# Fitting a helical minibinder to an acidic winged-helix surface

How can a small protein grip a surface crowded with carboxylates? Charged groups are comfortable in water, and a binder that covers them must offer partners to replace that water. This site, on a winged helix-turn-helix domain-containing protein from an unclassified Halobaculum, mixes aspartates and glutamates with aromatic and aliphatic side chains, so charge and shape pose a joint problem.

Target sequence: MPETTQNRWEEEDMKRQRLSEPSGWLHLTSNDHAQLLVDALIDGYPDSFNKTELADFAGVSRDTVYDHIELLEELDVAEDVNRGKQTRYRFDPDSDVSDAILAVDAAVQSAQEMDENC

The starting design has 63 residues and faces the target with two helices and a connecting loop.

Starting sequence: SKEEKARALEASIRRYRRAIARFERNIASGKYSEEDKDTMRFLKEKRQENLEIAIRRLARVRQ

Co-folded model of the target and the binder:
């Protein structure tokens, strides 16, 4: 085959490049487990959760929380509320990323409905 | 399938209603500052918008 194999290697190399230094969009959206935590944190506001409580509330494993909660803190979607030594997490409603998440959610759901009306 | 889509929308509706009810209970509880209550009202409004869309989509699926 002329260059099909060559193009496939180039495609995988570009994917690896994009994922190694992800855009903010790829950073946030590359794993649906992180999105489950975001929905749970929003719904639980103003309560804070330790990792076990958040896992239970979000319906995910504790390992899932461990794997993703630091990203949400780095993005200021979750804030660390340390009340008495153990780390607890709460949705941070004041961050630009949190505002954008809420806006994207609304836009996606509206687009889904508009598509169905056509 | 239409049945799968309807079940997913029904599950979403239940989820949004639970979130809204939780915000309403907390707002009414007297335990939180006005600032926290304003934030909860804002988040409740977002879930209310989600709920209304889900209800309309479900009605469409059942037609």
């Amino acid at each position: 085959m002329p260059e099909t194999t060559q193009n496939r290697w180039e495609e995988e190399d570009m994917k690896r490049q994009r994922l190694s230094e992800p855009s903010g969009w790829l950073h946030l959206t590359s794993n649906d487990h992180a999105q489950l935590l975001v929905d749970a944190l929003i719904d639980g506001y103003p309560d804070s959760f330790n990792k076990t409580e958040l896992a239970d509330f979000a319906g995910v494993s504790r390992d899932t929380v461990y794997d993703h909660i630091e990203l949400l803190e780095e993005l200021d979607v979750a804030e660390d509320v340390n009340r008495g030594k153990q780390t607890r997490y709460r949705f941070d409603p004041d961050s630009d990323v949190s505002d954008a998440i809420l806006a994207v959610d609304a836009a996606v759901q509206s687009a889904q409905e508009m598509d169905e009306n056509c | 399938s239409k049945e799968e889509k309807a079940r997913a929308l029904e599950a979403s509706i239940r989820r949004y209603r639970r979130a809204i009810a939780r915000f309403e209970r907390n707002i009414a509880s007297g335990k939180y500052s006005e600032e926290d209550k304003d934030t909860m009202r804002f988040l409740k409004e977002k879930r209310q918008e989600n709920l209304e869309i889900a209800i309309r989509r479900l009605a469409r699926v059942r037609q």

All structures and effects here are computed, so each verdict reflects a modelled interface and no laboratory measurement. Every variant is built on the best design so far and compared with it.

## 1. R47A

R47A, in the binder's second helix, is predicted to diminish binding sharply. The arginine forms salt bridges with target D39, D43 and D105, and with alanine there is no reliable model of the complex. A guanidinium group can share its charge and hydrogen bonds among neighbouring carboxylates, which a methyl group cannot do. R47 stays.

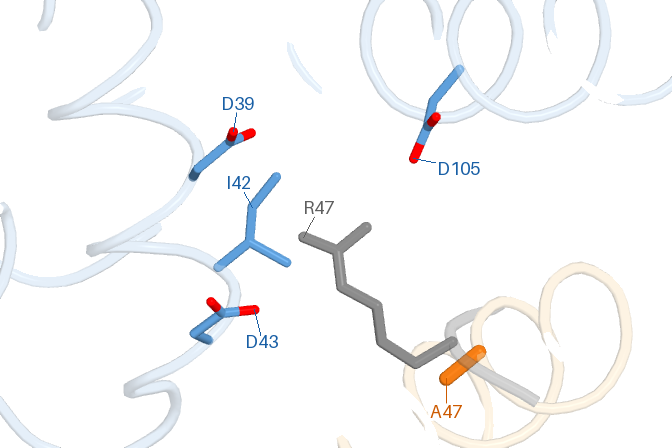
R47A near target D39, I42, D43 and D105, with the old side chain in gray, the new one in orange and target residues in blue. Here and below, any dashes link polar atoms that lie close in one sampled model; some don't hold up in repeat predictions, and the text doesn't count them.

## 2. Y16S and A19K

With Y16S and A19K together in the first helix, the variant is a much poorer predicted binder. Beforehand, binder Y16 hydrogen-bonds to target Q109 and binder A19 rests against target D43. Afterwards, the binder's placement is uncertain. Serine may be too short, or lysine too bulky despite its complementary charge, but the effects cannot be separated. Both edits are dropped.

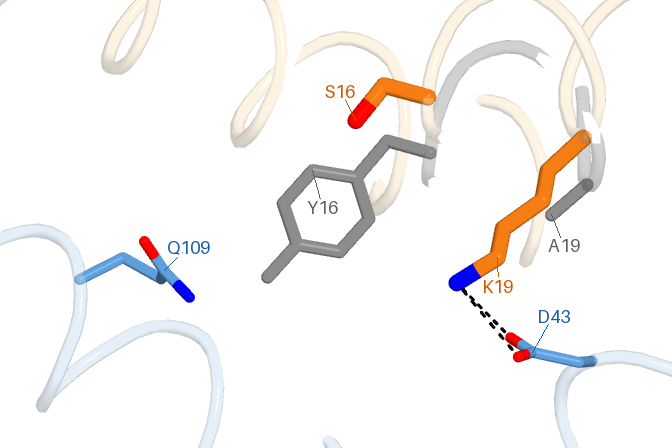
Y16S and A19K, with target D43 and Q109.

## 3. F23L

Predicted binding is reduced by F23L, also in the first helix. Phenylalanine lies against target D43 and Y45, whereas leucine keeps only Y45. Hydrogen bonds from binder Y32 to target D47 and from binder D36 to target Y45 disappear, and binder R22 shifts from target F57 toward G44 and P46. The broad ring seems to seat this region better, and it is retained.

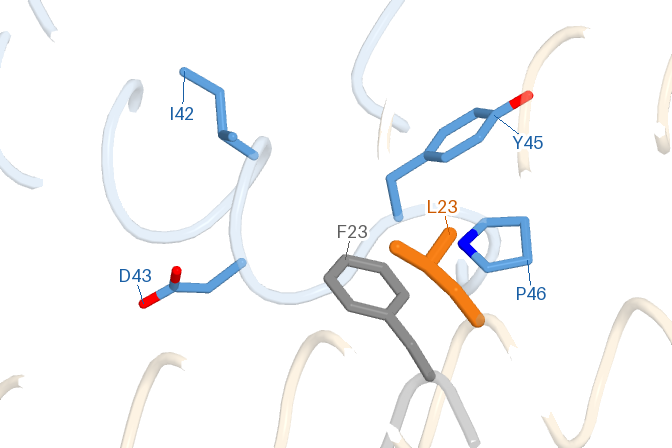
F23L beside target I42, D43, Y45 and P46.

## 4. F23V

F23V is likewise predicted to be deleterious. In place of the ring's packing against target D43 and Y45, the short valine merely grazes Y45 and P46. Binder Y32 loses its hold on target P46 and D47, although binder N26 now meets P46. Taken with the leucine variant, this suggests that position 23 needs size or flatness as well as hydrophobicity. F23 remains.

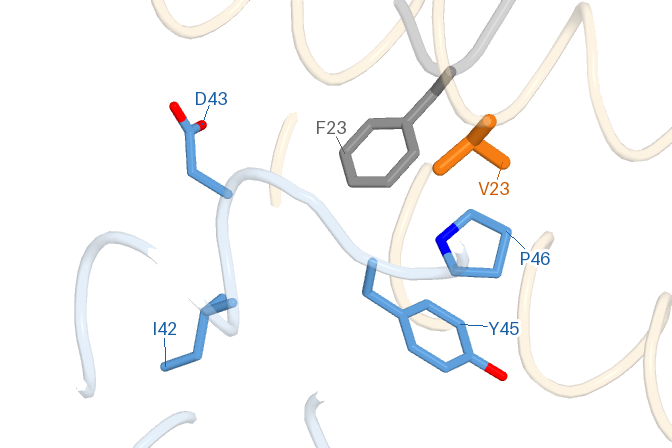
F23V with target I42, D43, Y45 and P46.

## 5. A19T and L43I

Combining A19T in the first helix with L43I in the second is expected to give a far weaker binder. Threonine still sits against target D43, as alanine does. Leucine contacts target Y45, F91 and L102, but isoleucine contacts I42 and Y45 instead. Farther off, the links from binder K5 to target E116 and binder Y16 to target Q109 vanish.

Both new residues branch close to the backbone, which suits helices less well and may alter how the binder sits. Neither can be blamed alone, and neither is kept.

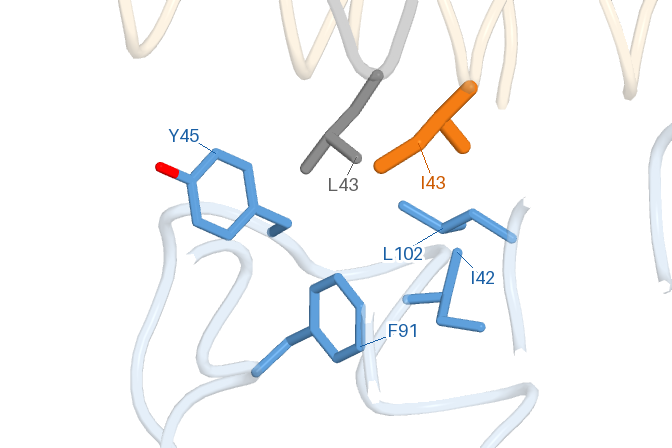
L43I among target I42, Y45, F91 and L102.

## 6. M40I and N50H

The second-helix pair M40I and N50H is predicted to diminish binding. Locally, little changes: isoleucine covers target Y45 and P46 as methionine does, and histidine preserves asparagine's hydrogen bond to target D105 and packing against Q109. However, binder F23 and D36 lose contact with target Y45, and binder F42 with target L102. Either new shape might be displacing its neighbours. The pair is discarded.

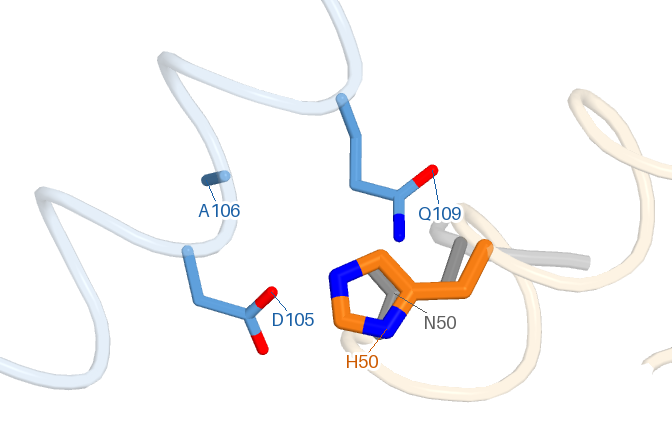
N50H next to target D105, A106 and Q109.

## 7. F42M

F42M, in the second helix, is predicted to be essentially neutral. Both side chains lie against target L102, and the other contacts hold. A flexible nonpolar chain apparently serves as well as a ring here. With no clear gain, the design keeps F42.

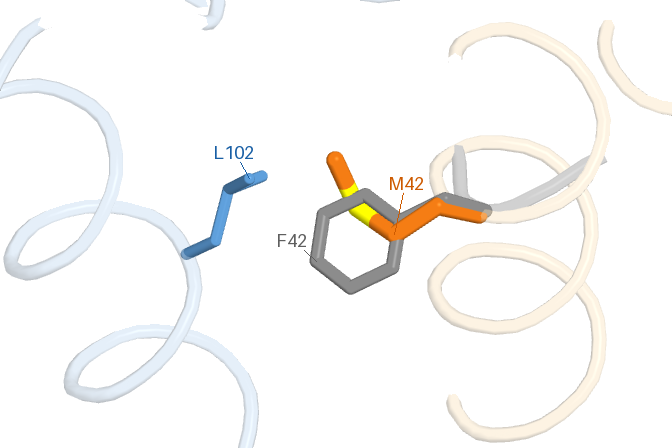
F42M and target L102.

## 8. N26F

N26F, in the first helix, makes a poorer predicted binder. Asparagine only brushes target Y45, P46 and D47, while phenylalanine packs against P46 and D47. Binder Y32 loses its hydrogen bond to target D47, and binder R22 leaves target F57 for the backbone of D43 and G44. A nonpolar ring beside a carboxylate may cost more in lost hydration than it returns in packing. The edit is set aside.

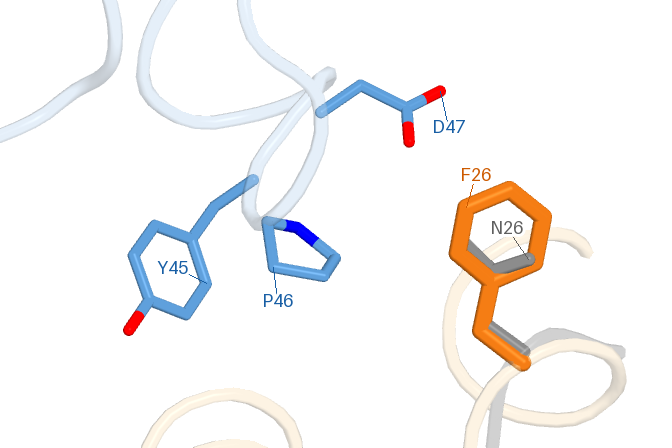
N26F alongside target Y45, P46 and D47.

## 9. S12K

S12K, in the first helix, is predicted to boost binding. Serine makes no lasting contact, but the longer lysine hydrogen-bonds to target Q109, already a partner of binder Y16. That reach, together with added positive charge near an acidic surface, plausibly explains the gain.

Other contacts shift: binder I53 gains target S110, for example, while binder R47 loses its salt bridge to target D39. This variant becomes the best design so far.

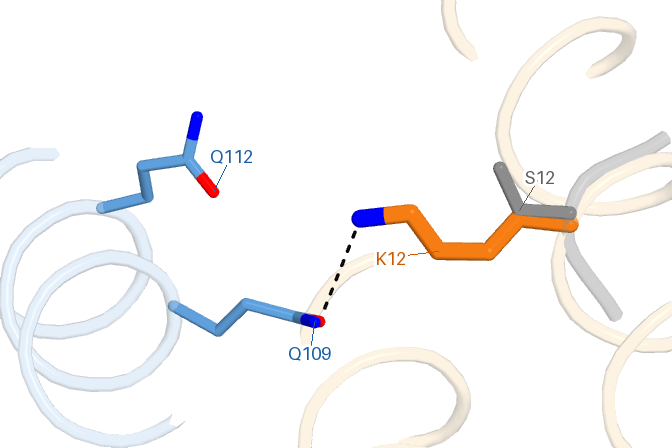
S12K near target Q109 and Q112.

## 10. K46R

Predicted binding is greatly reduced by K46R in the second helix. Neither lysine nor arginine touches the target consistently, and the charge is the same, so the contacts do not explain the result. Even a conservative edit can matter to the prediction. K46 stays.

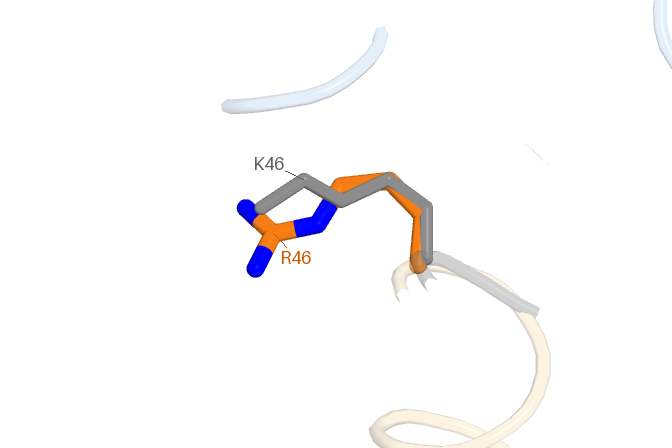
K46R, with no target residue close enough to be drawn.

## 11. Y16F

The first-helix edit Y16F is predicted to be strongly deleterious. Removing the hydroxyl removes the hydrogen bond to target Q109, which the remaining ring scarcely touches. Binder K12 loses its bond to Q109 as well, and the return of the salt bridge from binder R47 to target D39 does not compensate. The hydroxyl appears to organize this polar patch, consistent with the earlier variant containing Y16S. Tyrosine is retained.

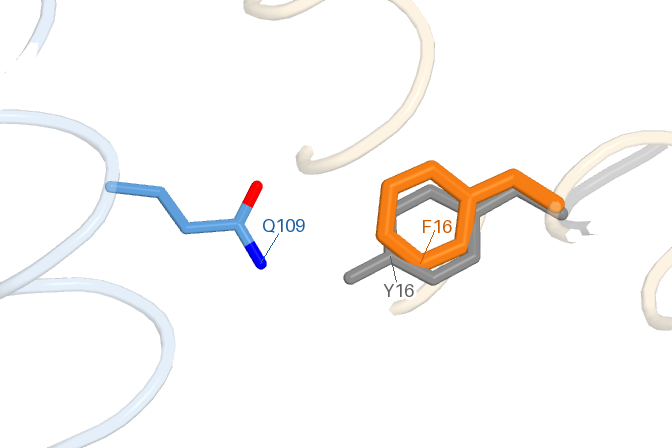
Y16F facing target Q109.

## 12. N26R and L43F

A variant carrying N26R in the first helix and L43F in the second is expected to be a much weaker binder. In the best design so far, binder N26 grazes target P46 and binder L43 nestles against target Y45 and F91. The edited design has no dependable bound arrangement. Both replacements are larger and could cause crowding, though their shares are unknown. Neither goes forward.

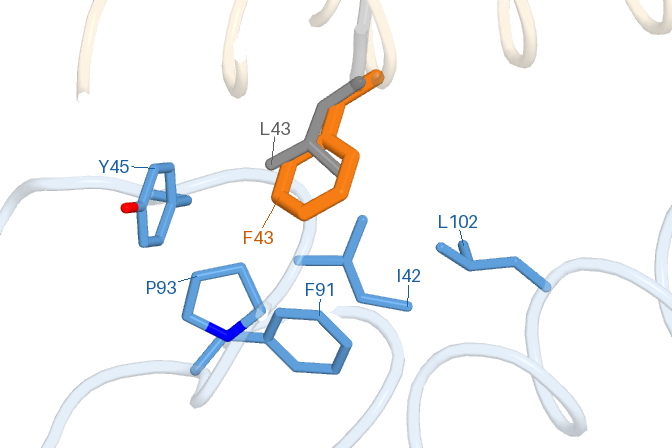
L43F with target I42, Y45, F91, P93 and L102.

## 13. R47A

R47A, now made in the design containing K12, is again predicted to diminish binding greatly. The salt bridges to target D43 and D105 disappear, and alanine finds no stable partner. Binder A19 also loses target D43, while binder D36 gains a salt bridge to target R90. Positive charge at position 12 evidently cannot replace an arginine placed among the aspartates, so R47 remains.

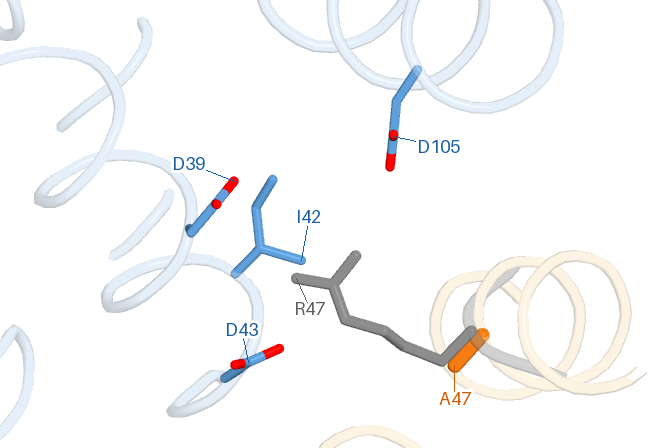
R47A amid target D39, I42, D43 and D105.

## 14. R56Y

R56Y, late in the second helix, gives a far poorer predicted binder. Arginine both lies along target E113 and forms a salt bridge with it. With tyrosine, the complex cannot be modelled with confidence. The ring offers packing surface but no positive charge, which probably matters opposite this glutamate. The edit is dropped.

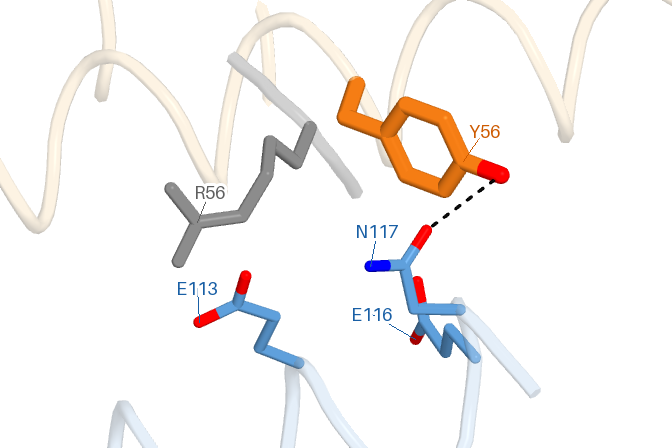
R56Y near target E113, E116 and N117.

## 15. R60Y

Near the end of the same helix, R60Y is predicted to be deleterious. Tyrosine keeps arginine's hydrogen bond to the backbone of target E116 and its packing against N117, and adds packing against E116. The contacts alone thus do not account for the decline, but losing a positive charge near the target's acidic C-terminal end might. R60 is kept.

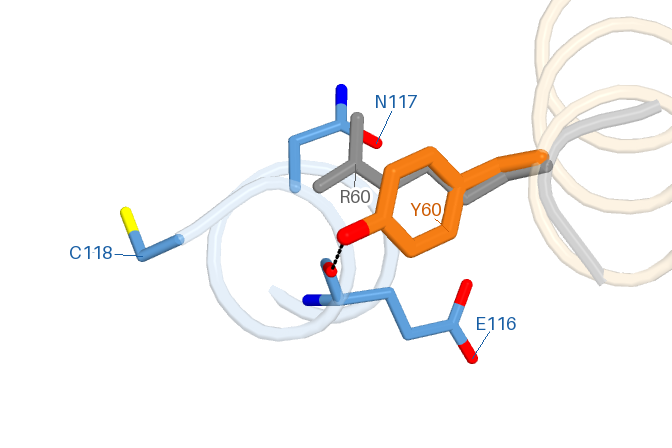
R60Y beside target E116, N117 and C118.

## 16. R60W

With R60W, predicted binding is also reduced. Tryptophan behaves like tyrosine, preserving the bond to the backbone of target E116 and lying against E116 and N117. Since both aromatics add contact yet fall short of arginine, charge or flexibility seems more valuable here than surface area. The design is unchanged.

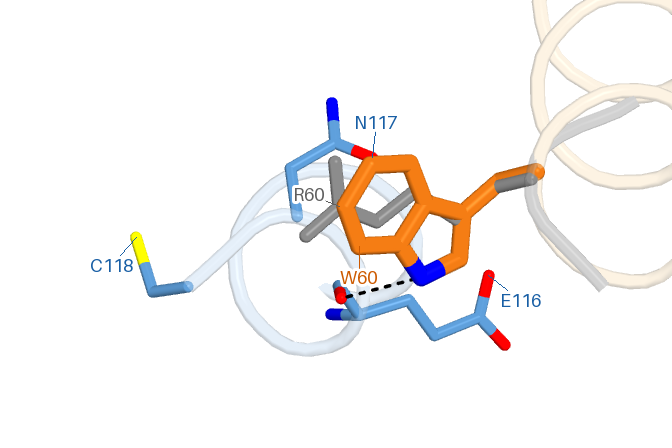
R60W with target E116, N117 and C118.

## 17. T39I and I53R

Predicted binding is improved by T39I and I53R together, both in the second helix. Each keeps its partners: target Y45 and P93 for binder position 39, and target Q109, S110 and E113 for position 53. Binder R22 regains target F57, and binder R57 again packs against target E116.

Isoleucine may suit the tyrosine and proline rings better than polar threonine. Arginine brings positive charge near target E113, although no salt bridge appears. Either edit or both could be responsible, and both enter the best design so far.

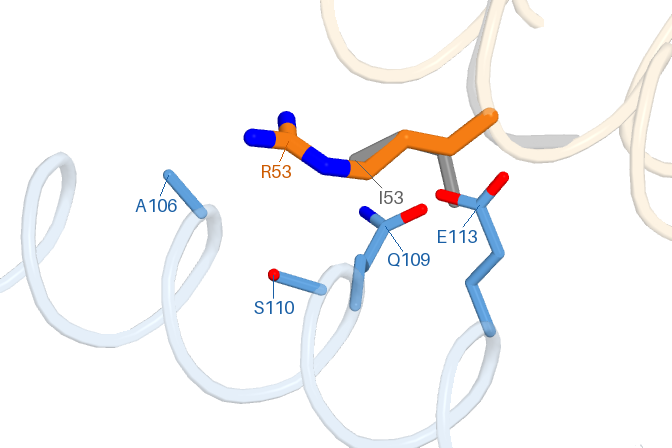
I53R against target A106, Q109, S110 and E113.

## 18. M40A

M40A, in the second helix, is predicted to be beneficial. Methionine packs against target Y45 and P46, which alanine hardly reaches, and binder F42 loses target L102. In exchange, binder N26 settles against target P46, and salt bridges form from binder D36 to target R90 and from binder R47 to target D39.

A small, helix-favoring residue may let its neighbours approach more closely. That fits the lack of benefit from the variant containing the bulkier M40I, although it also carries N50H. M40A is adopted.

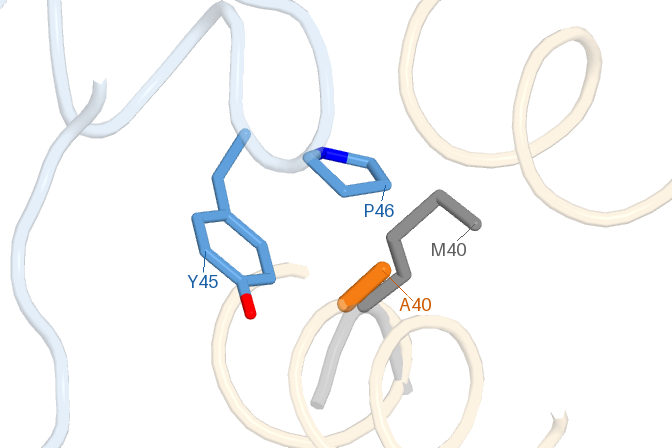
M40A beside target Y45 and P46.

## The resulting design

The best design overall carries S12K, T39I, M40A and I53R. It is expected to be a much stronger binder than the starting design, and its interface is modelled with confidence.

Final sequence: SKEEKARALEAKIRRYRRAIARFERNIASGKYSEEDKDIARFLKEKRQENLERAIRRLARVRQ

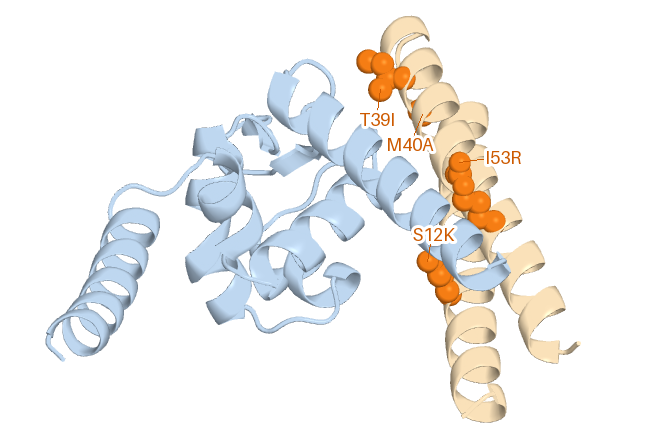
The whole final complex, with the target in pale blue, the binder in pale orange and side chains that differ from the start as orange spheres.

## What this target wants from a binder

The predictions favor well-placed positive charge. Binder R47 engages target D39, D43 and D105, and binder R56 pairs with target E113. Arginine is also preferred to aromatics at binder position 60. Around target Q109, they favor long hydrogen-bond donors, namely binder K12 and Y16 with its hydroxyl intact.

Around target Y45, the modelled preference is for fitted nonpolar shapes: phenylalanine at binder position 23 and a small alanine at 40, while position 42 accepts phenylalanine or methionine. Binder I39 and R53 are supported only as a pair. Keeping binder A19, L43 and N50 is prudent, though each is changed only alongside another edit.

The predictions argue against removing the arginines at binder positions 47, 56 and 60, shrinking binder F23, placing phenylalanine at 26 or, for unexplained reasons, arginine at 46. Above all, they favor matching charge and shape over simply adding bulk to gain contact.